User: The target is Cmr5, a type III-B CRISPR module-associated protein from Clostridium: MNKREIEKQIPIAIDLIDEFMKIKKFLKKDDEDDEKKLKEIPKEYKGYISNFGASIIQSGLLSTVAFFEANDAKSKSDKQVLMELILRVIDTYNGKKLEWKKKSPFLHYILENNNKQTEEVVINAAIAVKLAMRVFKFTENSES

The starting design is a 71-residue minibinder: NMREEVIAQLNREIAFLEKLLQQKIAALKAVIARGDSEEDMKEIESLRDQIYFIIEALENLRETLKEYESQ

In silico complex, binder last:
């Protein structure tokens, strides 16, 4: 873990979270008219980002990304949104040329960059996202 | 080449997870038969979460394998 590398990615992550709010990436289709939820991150994302990091340690990078990008029978899932956010941080900070039109772009990135530096790149970006989320307000009683 | 390496990597991971899935299913059956203590119920819940993780990961890995095989 490189503290300076993570710190450089926090502003990038903040800007991307702000962009995701503006284009309603965090909202469910049924919630699009809720102006309060337009300005908040669903509280479930705190759990998801922590679980992502823990899962890499316990189960490995490849299985973790496959799980988080898995299609959950809905048009989108919060885990898939989190994966896109992290991958966009990686793309922006590291200047990667990623194929975003594929169904599992993060999984494709991992598979096509199978080297020991990739896990560190992913972990650093995930930590930056986790820290960046603290700048924003989380929903309370997200199921209300 | 990269495509062949990716396919080999996917096949290895899929085989590993398939074996792990069978091990977790067997463990779940054993805990259910063993008892209903608070520790047993927590272990059952943990095994269900692990099985769910493996099933979802396998589904995505298999779909991704098909994509690379069709290139």
């Amino acid at each position: 873990m490189n503290k300076r590398e993570i710190e450089k990615q926090i502003p990038i992550a903040i800007d991307l979270i702000d962009e995701f709010m503006k284009i309603k990436k965090f909202l469910k289709k049924d919630d699009e008219d809720d102006e309060k939820k337009l300005k908040e991150i669903p509280k479930e994302y705190k759990g998801y980002i922590s679980n992502f990091g823990a899962s890499i340690i316990q189960s490995g990078l490849l299985s973790t990304v496959a799980f988080f990008e898995a299609n959950d029978a809905k048009s989108k899932s919060d885990k898939q949104v989190l994966m896109e956010l992290i991958l966009r941080v990686i793309d922006t900070y590291n200047g990667k040329k990623l194929e975003w039109k594929k169904k599992s772009p993060f999984l494709h990135y991992i598979l096509e960059n199978n080297n020991k530096q990739t896990e560190e790149v992913v972990i650093n970006a995930a930590i930056a996202v986790k820290l960046a989320m603290r700048v924003f307000k989380f929903t309370e009683n997200s199921e209300s | 080449n990269m495509r062949e390496e990716v396919i080999a990597q996917l096949n290895r991971e899929i085989a590993f997870l398939e074996k792990l899935l069978q091990q977790k299913i067997a463990a779940l059956k054993a805990v259910i038969a063993r008892g209903d203590s608070e520790e047993d119920m927590k272990e059952i819940e943990s095994l269900r979460d692990q099985i769910y993780f493996i099933i979802e990961a396998l589904e995505n890995l298999r779909e991704t394998l098909k994509e690379y095989e069709s290139q």

How does it sit?

Advisor: Two binder helices lie against a mostly helical patch. The first meets target Leu62, Ser63 and Leu111, while the second runs from target Phe67 to Leu107 and His108. All structures and outcomes here are computed predictions, with no lab measurement behind them. Each mutant is compared with the template, the best binder so far.

User: Binder Ala57 touches target Phe67, and binder Asn60 hydrogen-bonds to target Ser104 and the Ala66 backbone. After Ala57Ile + Asn60Phe, how well does it bind?

Advisor: Probably far less well, with no reliable placement on the target. Phenylalanine cannot make those hydrogen bonds, and both larger side chains may crowd the interface.

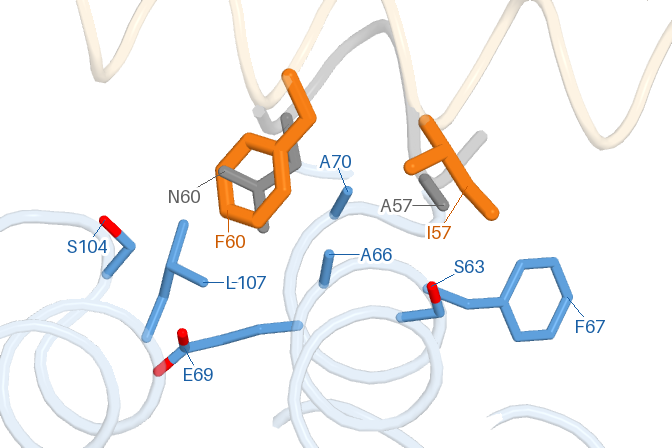
Asn60Phe and Ala57Ile near target Ala66, Phe67 and Ser104, with old side chains gray, new ones orange and target residues blue. Dashes in these pictures mark polar contacts in a single prediction; the description keeps to bonds found in a majority of the models.

User: Binder Leu17 grazes target Ser63, and binder Phe53 rests on target Ser59, Ser63, Thr64 and Phe67. I only have budget for improvements. Does Leu17Thr + Phe53Tyr qualify?

Advisor: It doesn't; predicted binding falls sharply, and the docking is uncertain. The added hydroxyl may fit poorly, but the two effects cannot be separated.

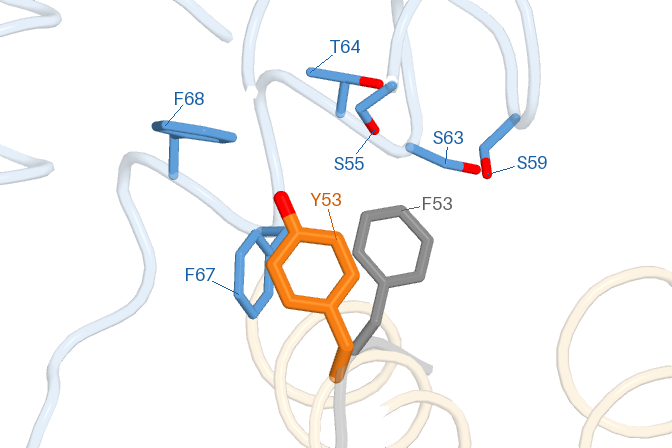
Phe53Tyr overlaid on the template's pose, near target Ser59, Thr64 and Phe67.

User: Evaluate Leu17Asp + Ile44Val + Phe53Leu, which changes those two positions and one with no steady contact: better, worse or equivalent?

Advisor: Much worse, by prediction. No trustworthy complex emerges, perhaps because leucine covers less surface than the ring.

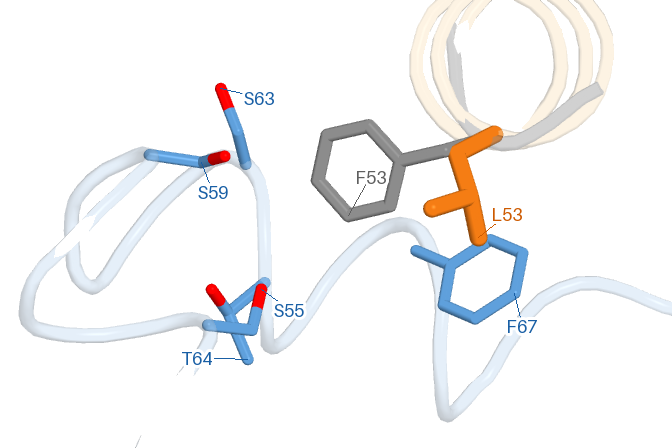
Phe53Leu overlaid on the template's pose, near target Ser63 and Phe67.

User: Binder Leu61 contacts target Leu62, Ala66 and Leu107, while binder Tyr68 meets target His108 and Glu112. How does Leu17Arg + Leu61Phe + Tyr68Arg fare?

Advisor: It probably binds far less well, and its position is unresolved. That hydrophobic patch may suit leucine's shape better than a rigid ring.

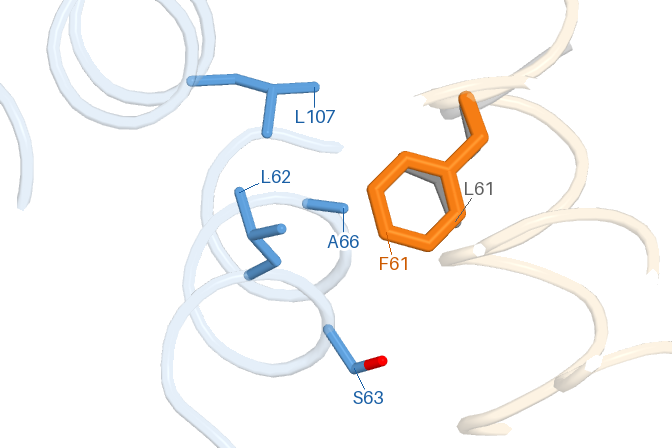
Leu61Phe among target Leu62, Ala66 and Leu107.

User: Binder Tyr52 leans on target Phe67. Does Tyr52Trp + Asn60Asp + Leu61Val, which also alters two contacts with target Ala66, make the budget?

Advisor: No, expected binding drops steeply, without a dependable pose. Aspartate cannot donate asparagine's hydrogen bonds, and valine has less reach than leucine; either could matter.

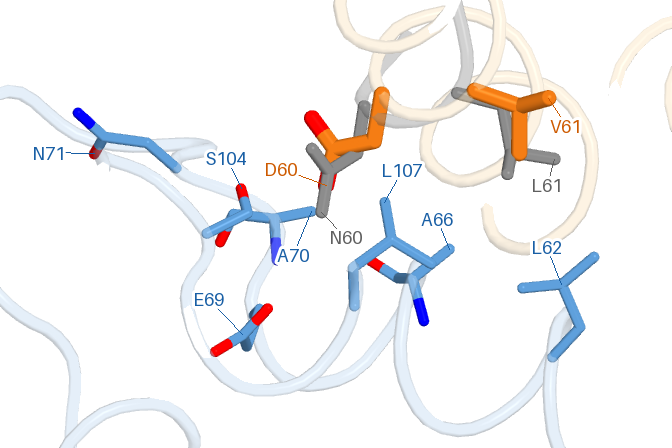
Asn60Asp and Leu61Val near target Ala66, Ser104 and Leu107.

User: Binder Glu67 hydrogen-bonds to target His108. Is Tyr52Leu + Glu67Tyr, which also replaces that ring beside target Phe67, better, worse or equivalent?

Advisor: A far worse binder is predicted, with no clear placement. Losing the ring or the histidine's acidic partner might explain it.

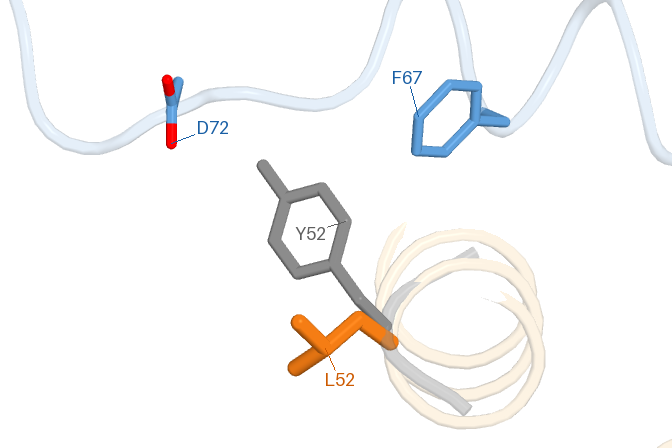
Tyr52Leu overlaid on the template's pose, near target Phe67 and Asp72.

User: Binder Gln9 touches target Leu62, Leu111 and Asn114. How well does Gln9Tyr + Leu17Glu + Leu61Ala bind?

Advisor: Probably much less well. It has no convincing pose, so the starting design remains the template. Alanine may leave a gap where binder Leu61 meets the target's leucines.

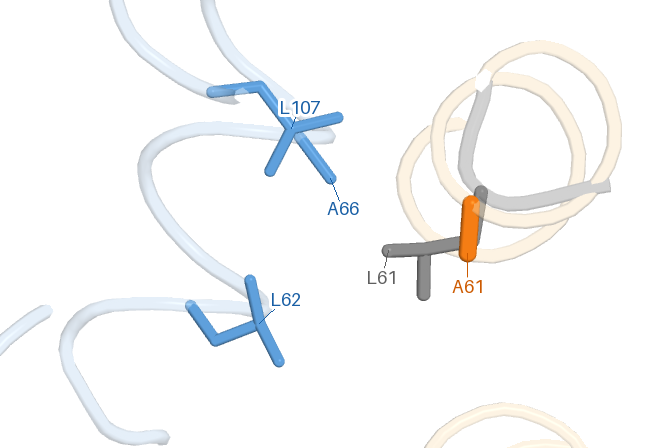
Leu61Ala overlaid on the template's pose, near target Leu62, Ala66 and Leu107.

User: Binder Thr64 sits against target Leu107. Does Gln9Glu + Tyr52His + Thr64Val, revisiting the contacts with target Asn114 and Phe67 too, qualify?

Advisor: It qualifies; predicted binding goes up, and this becomes the template. Binder Glu9 leaves target Leu111 but hydrogen-bonds to target Asn114, binder His52 keeps target Phe67, and binder Val64 adds target His108. Valine swaps threonine's hydroxyl for a methyl, plausibly suiting the neighboring leucine, though credit cannot be divided.

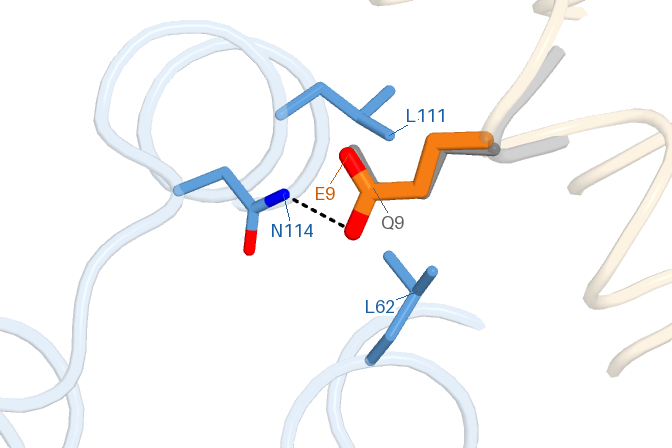
Gln9Glu beside target Leu62, Leu111 and Asn114.

User: Binder Glu56 lies on target Phe67, and binder Leu17 only brushes target Ser63. How do you rate Leu17Asp + Glu56Leu?

Advisor: A better binder, by prediction, and the new template. Target Ser63 gains hydrogen bonds from binder Asp17 and, through its backbone, binder Glu13. Binder Leu56 touches target Phe67 and Asp72, probably suiting both better than a negative charge does. Leu17Asp is thus tolerable here, despite its earlier showing alongside Phe53Leu.

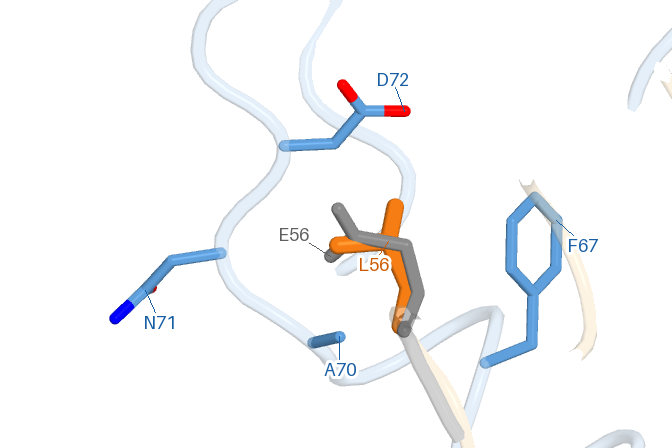
Glu56Leu near target Phe67 and Asp72.

User: Binder Glu5, Asp40 and Ile55 make no lasting target contact. What about binding after Glu5Arg + Asp40Glu + Ile55Thr?

Advisor: It is probably better, and all three carry forward into the template. The new residues also lack steady contacts. Binder His52 now reaches target Lys74, and binder Glu63 nestles against target Lys103, but the contacts don't reveal how the mutations help.

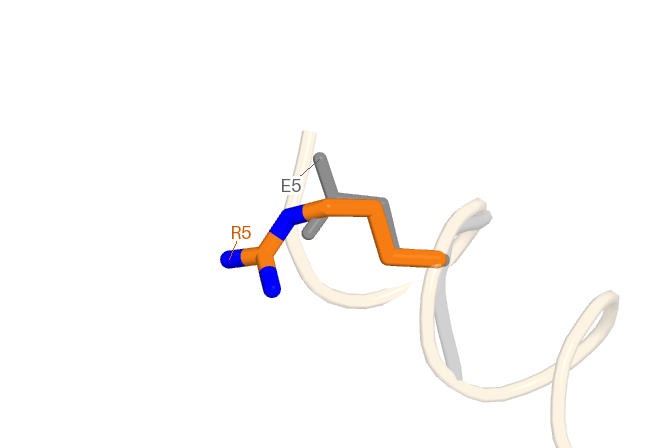
Glu5Arg, with no target residue close enough to draw.

User: Binder Val6 touches target Leu111, binder Lys29 has no partner, and binder Phe53 now also reaches target Ser55. Is Val6Ile + Lys29Ala + Phe53Leu worth funding?

Advisor: No, computed binding falls a long way. Binder Ile6 adds target Glu112, but binder Leu53 only skims target Phe67 and Lys79. Both recently gained bonds to target Ser63 vanish, suggesting that the ring helps seat neighboring contacts.

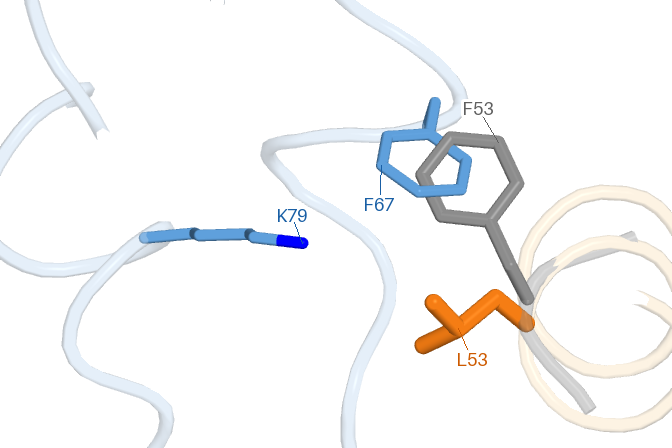
Phe53Leu near target Phe67 and Lys79, with the template overlaid on the mutant's pose.

User: Binder Glu13 bonds twice to target Ser63, and binder Val64 contacts target Leu107 and His108. Evaluate Val6Arg + Glu13Thr + Val64His.

Advisor: Predicted to be much worse. Binder Arg6 adds target Glu112, but binder Thr13, probably too short, loses both bonds. Binder His64 loses target His108, and binder Asn60 no longer bonds to target Ser104.

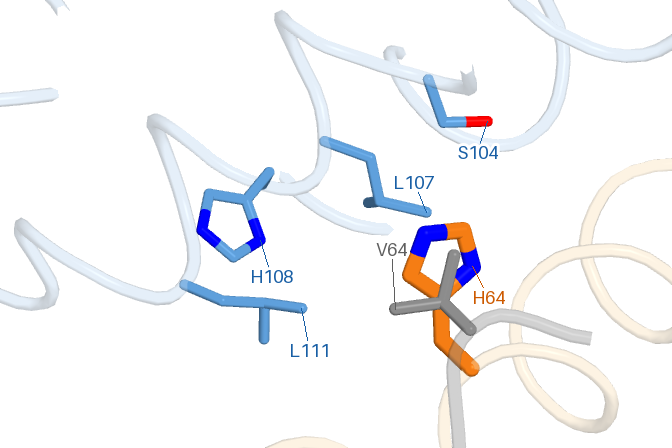
Val64His near target Leu107 and His108.

User: How well does Glu13Ile + Phe53Pro bind, with both residues that originally engage target Ser63 replaced?

Advisor: Probably less well. Binder Ile13 keeps target Leu62 but cannot form side-chain hydrogen bonds, and binder Pro53 retains only target Phe67. Proline may also distort the helix.

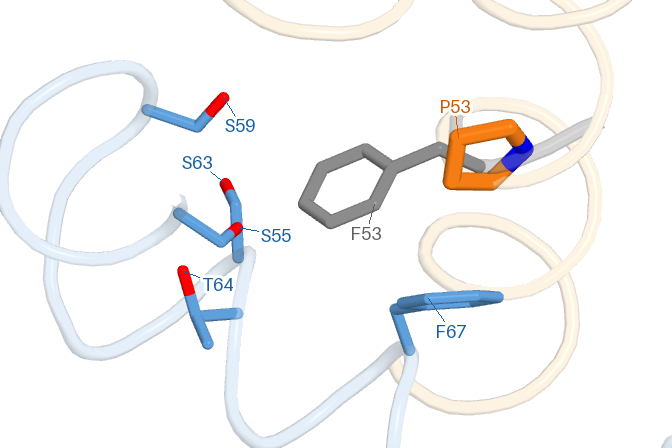
Phe53Pro near target Ser59, Ser63 and Phe67.

User: Binder Glu9 bonds to target Asn114, and binder Leu56 meets target Phe67 and Asp72. Does Glu9Arg + Phe53Leu + Leu56Ile qualify?

Advisor: It doesn't; predicted binding is far lower. Binder Arg9 keeps only target Leu62, and binder Leu53 and Ile56 only target Phe67. The thinner interface is the likely reason.

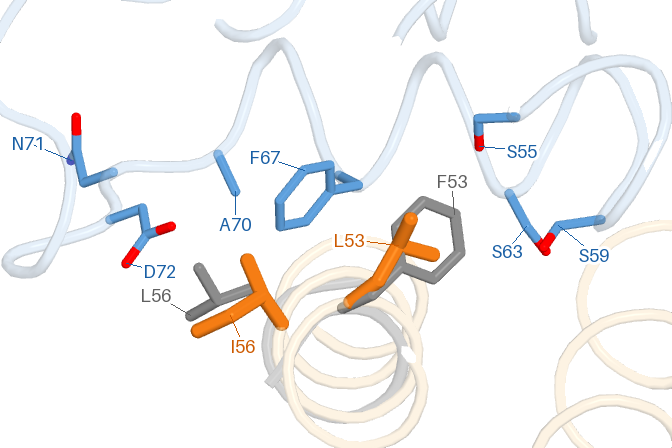
Phe53Leu and Leu56Ile around target Phe67.

User: Binder Ala57 sits against target Ser63 and Phe67. Is Glu13Met + Ala57Trp + Tyr68His, which also changes the partners of target Ser63 and Glu112, better, worse or equivalent?

Advisor: Far worse in the prediction, with no credible docking. Tryptophan may not fit alanine's space, and methionine cannot replace glutamate's hydrogen bonds.

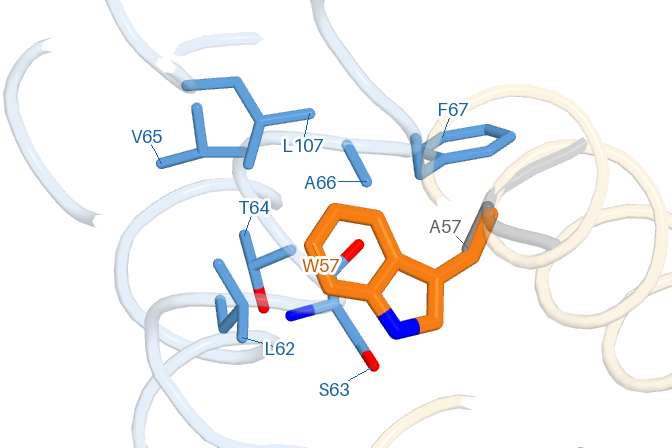
Ala57Trp overlaid on the template's pose, near target Ser63, Ala66 and Phe67.

User: Binder Glu38 and Ile44 have no steady partners, whereas binder Phe53 spans target Ser55 to Phe67. How does Glu38Gly + Ile44Val + Phe53Leu do?

Advisor: It probably binds far less well. Binder Leu53 holds only target Phe67, and binder His52 loses target Phe67 and Lys74. As the only interface mutation, Phe53Leu is the main suspect, although glycine could weaken the helix.

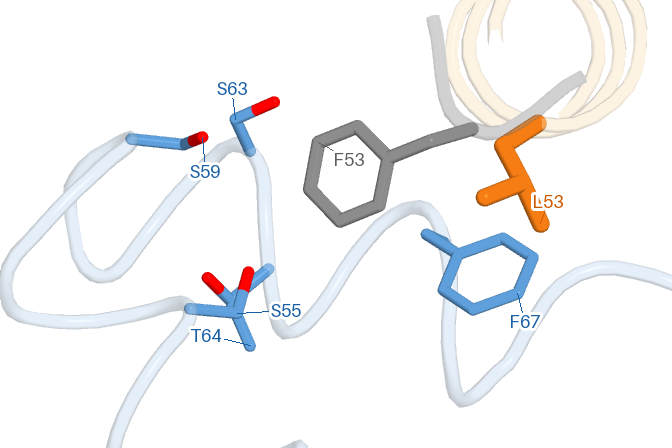
Phe53Leu near target Ser55, Ser59 and Phe67.

User: Binder Met2 touches target Glu112, and binder Glu63 forms a salt bridge with target Lys103. Does Met2Tyr + Phe53Asp + Glu63His make the budget?

Advisor: No, expected binding drops heavily. Binder Tyr2 keeps its contact, but binder His63 loses the bridge and binder Asp53 meets only target Phe67. A small, charged side chain seems a poor substitute for the ring.

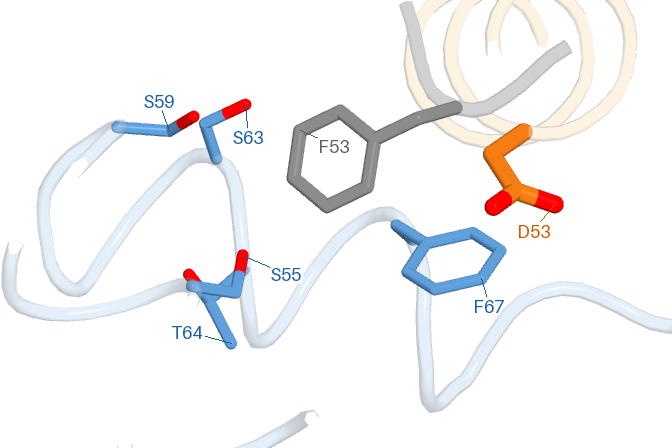
Phe53Asp near target Ser63, Thr64 and Phe67.

User: Evaluate Glu9Phe + Phe53Tyr + Glu63Asp, at the contacts with target Asn114, Phe67 and Lys103.

Advisor: A worse binder, as modelled. Binder Tyr53 hydrogen-bonds to target Ser55 and Thr64 but leaves target Ser63. Binder Phe9 adds target Leu111 yet loses its hydrogen bond, and binder Asp63 seems too short for the salt bridge. New bonds evidently need not offset other losses.

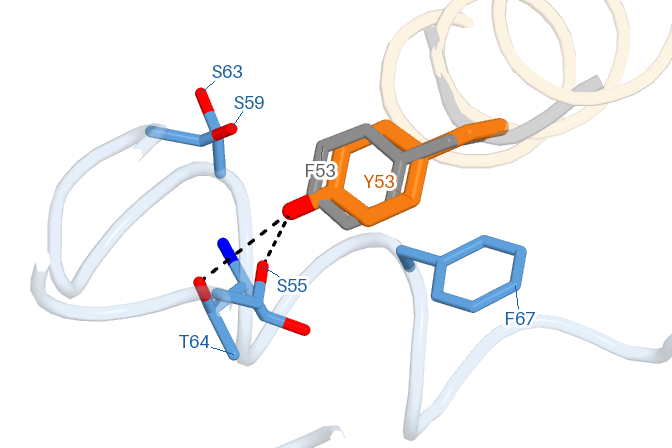
Phe53Tyr near target Ser55, Thr64 and Phe67.

User: And binding after Glu9Thr + Phe53Met + Val64Asn, at the contacts with target Asn114, Phe67 and His108?

Advisor: Probably far weaker. Binder Thr9 only grazes its neighbors, binder Met53 keeps just target Phe67, and binder Asn64 loses target His108. Flexible methionine apparently cannot reproduce the ring's broad contact.

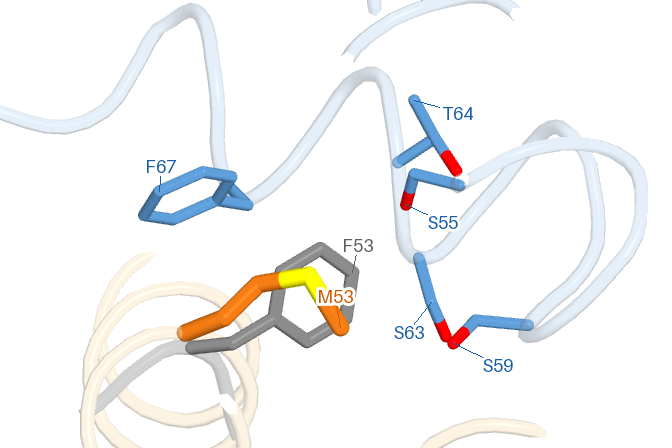
Phe53Met near target Ser59, Ser63 and Phe67.

User: Which design is best overall?

Advisor: It carries Glu5Arg + Gln9Glu + Leu17Asp + Asp40Glu + Tyr52His + Ile55Thr + Glu56Leu + Thr64Val. It has a confidently modelled interface and is predicted to bind far better than the start: NMRERVIAELNREIAFDEKLLQQKIAALKAVIARGDSEEEMKEIESLRDQIHFITLALENLREVLKEYESQ

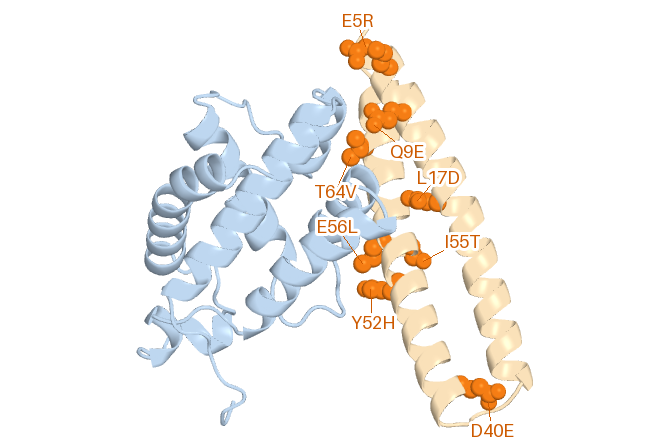
The final complex, with the target pale blue, the binder pale orange and changed side chains as orange spheres.

User: What does this target want from a binder?

Advisor: The predictions favor a hydrophobic center: binder Phe53, Leu56 and a small Ala57 around target Phe67, with binder Leu61 and Val64 on target Leu107. They also favor polar partners around it: binder Glu13 and Asp17 for target Ser63, Glu9 for target Asn114, Asn60 for target Ala66 and Ser104, and Glu63 for target Lys103. Binder Glu67 and Tyr68 complete the edge at target His108 and Glu112.

They disfavor replacing binder Phe53, enlarging Ala57, resizing Leu61 or removing those polar bonds. Since mutations always come in groups, each preference is an inference, best supported for the phenylalanine.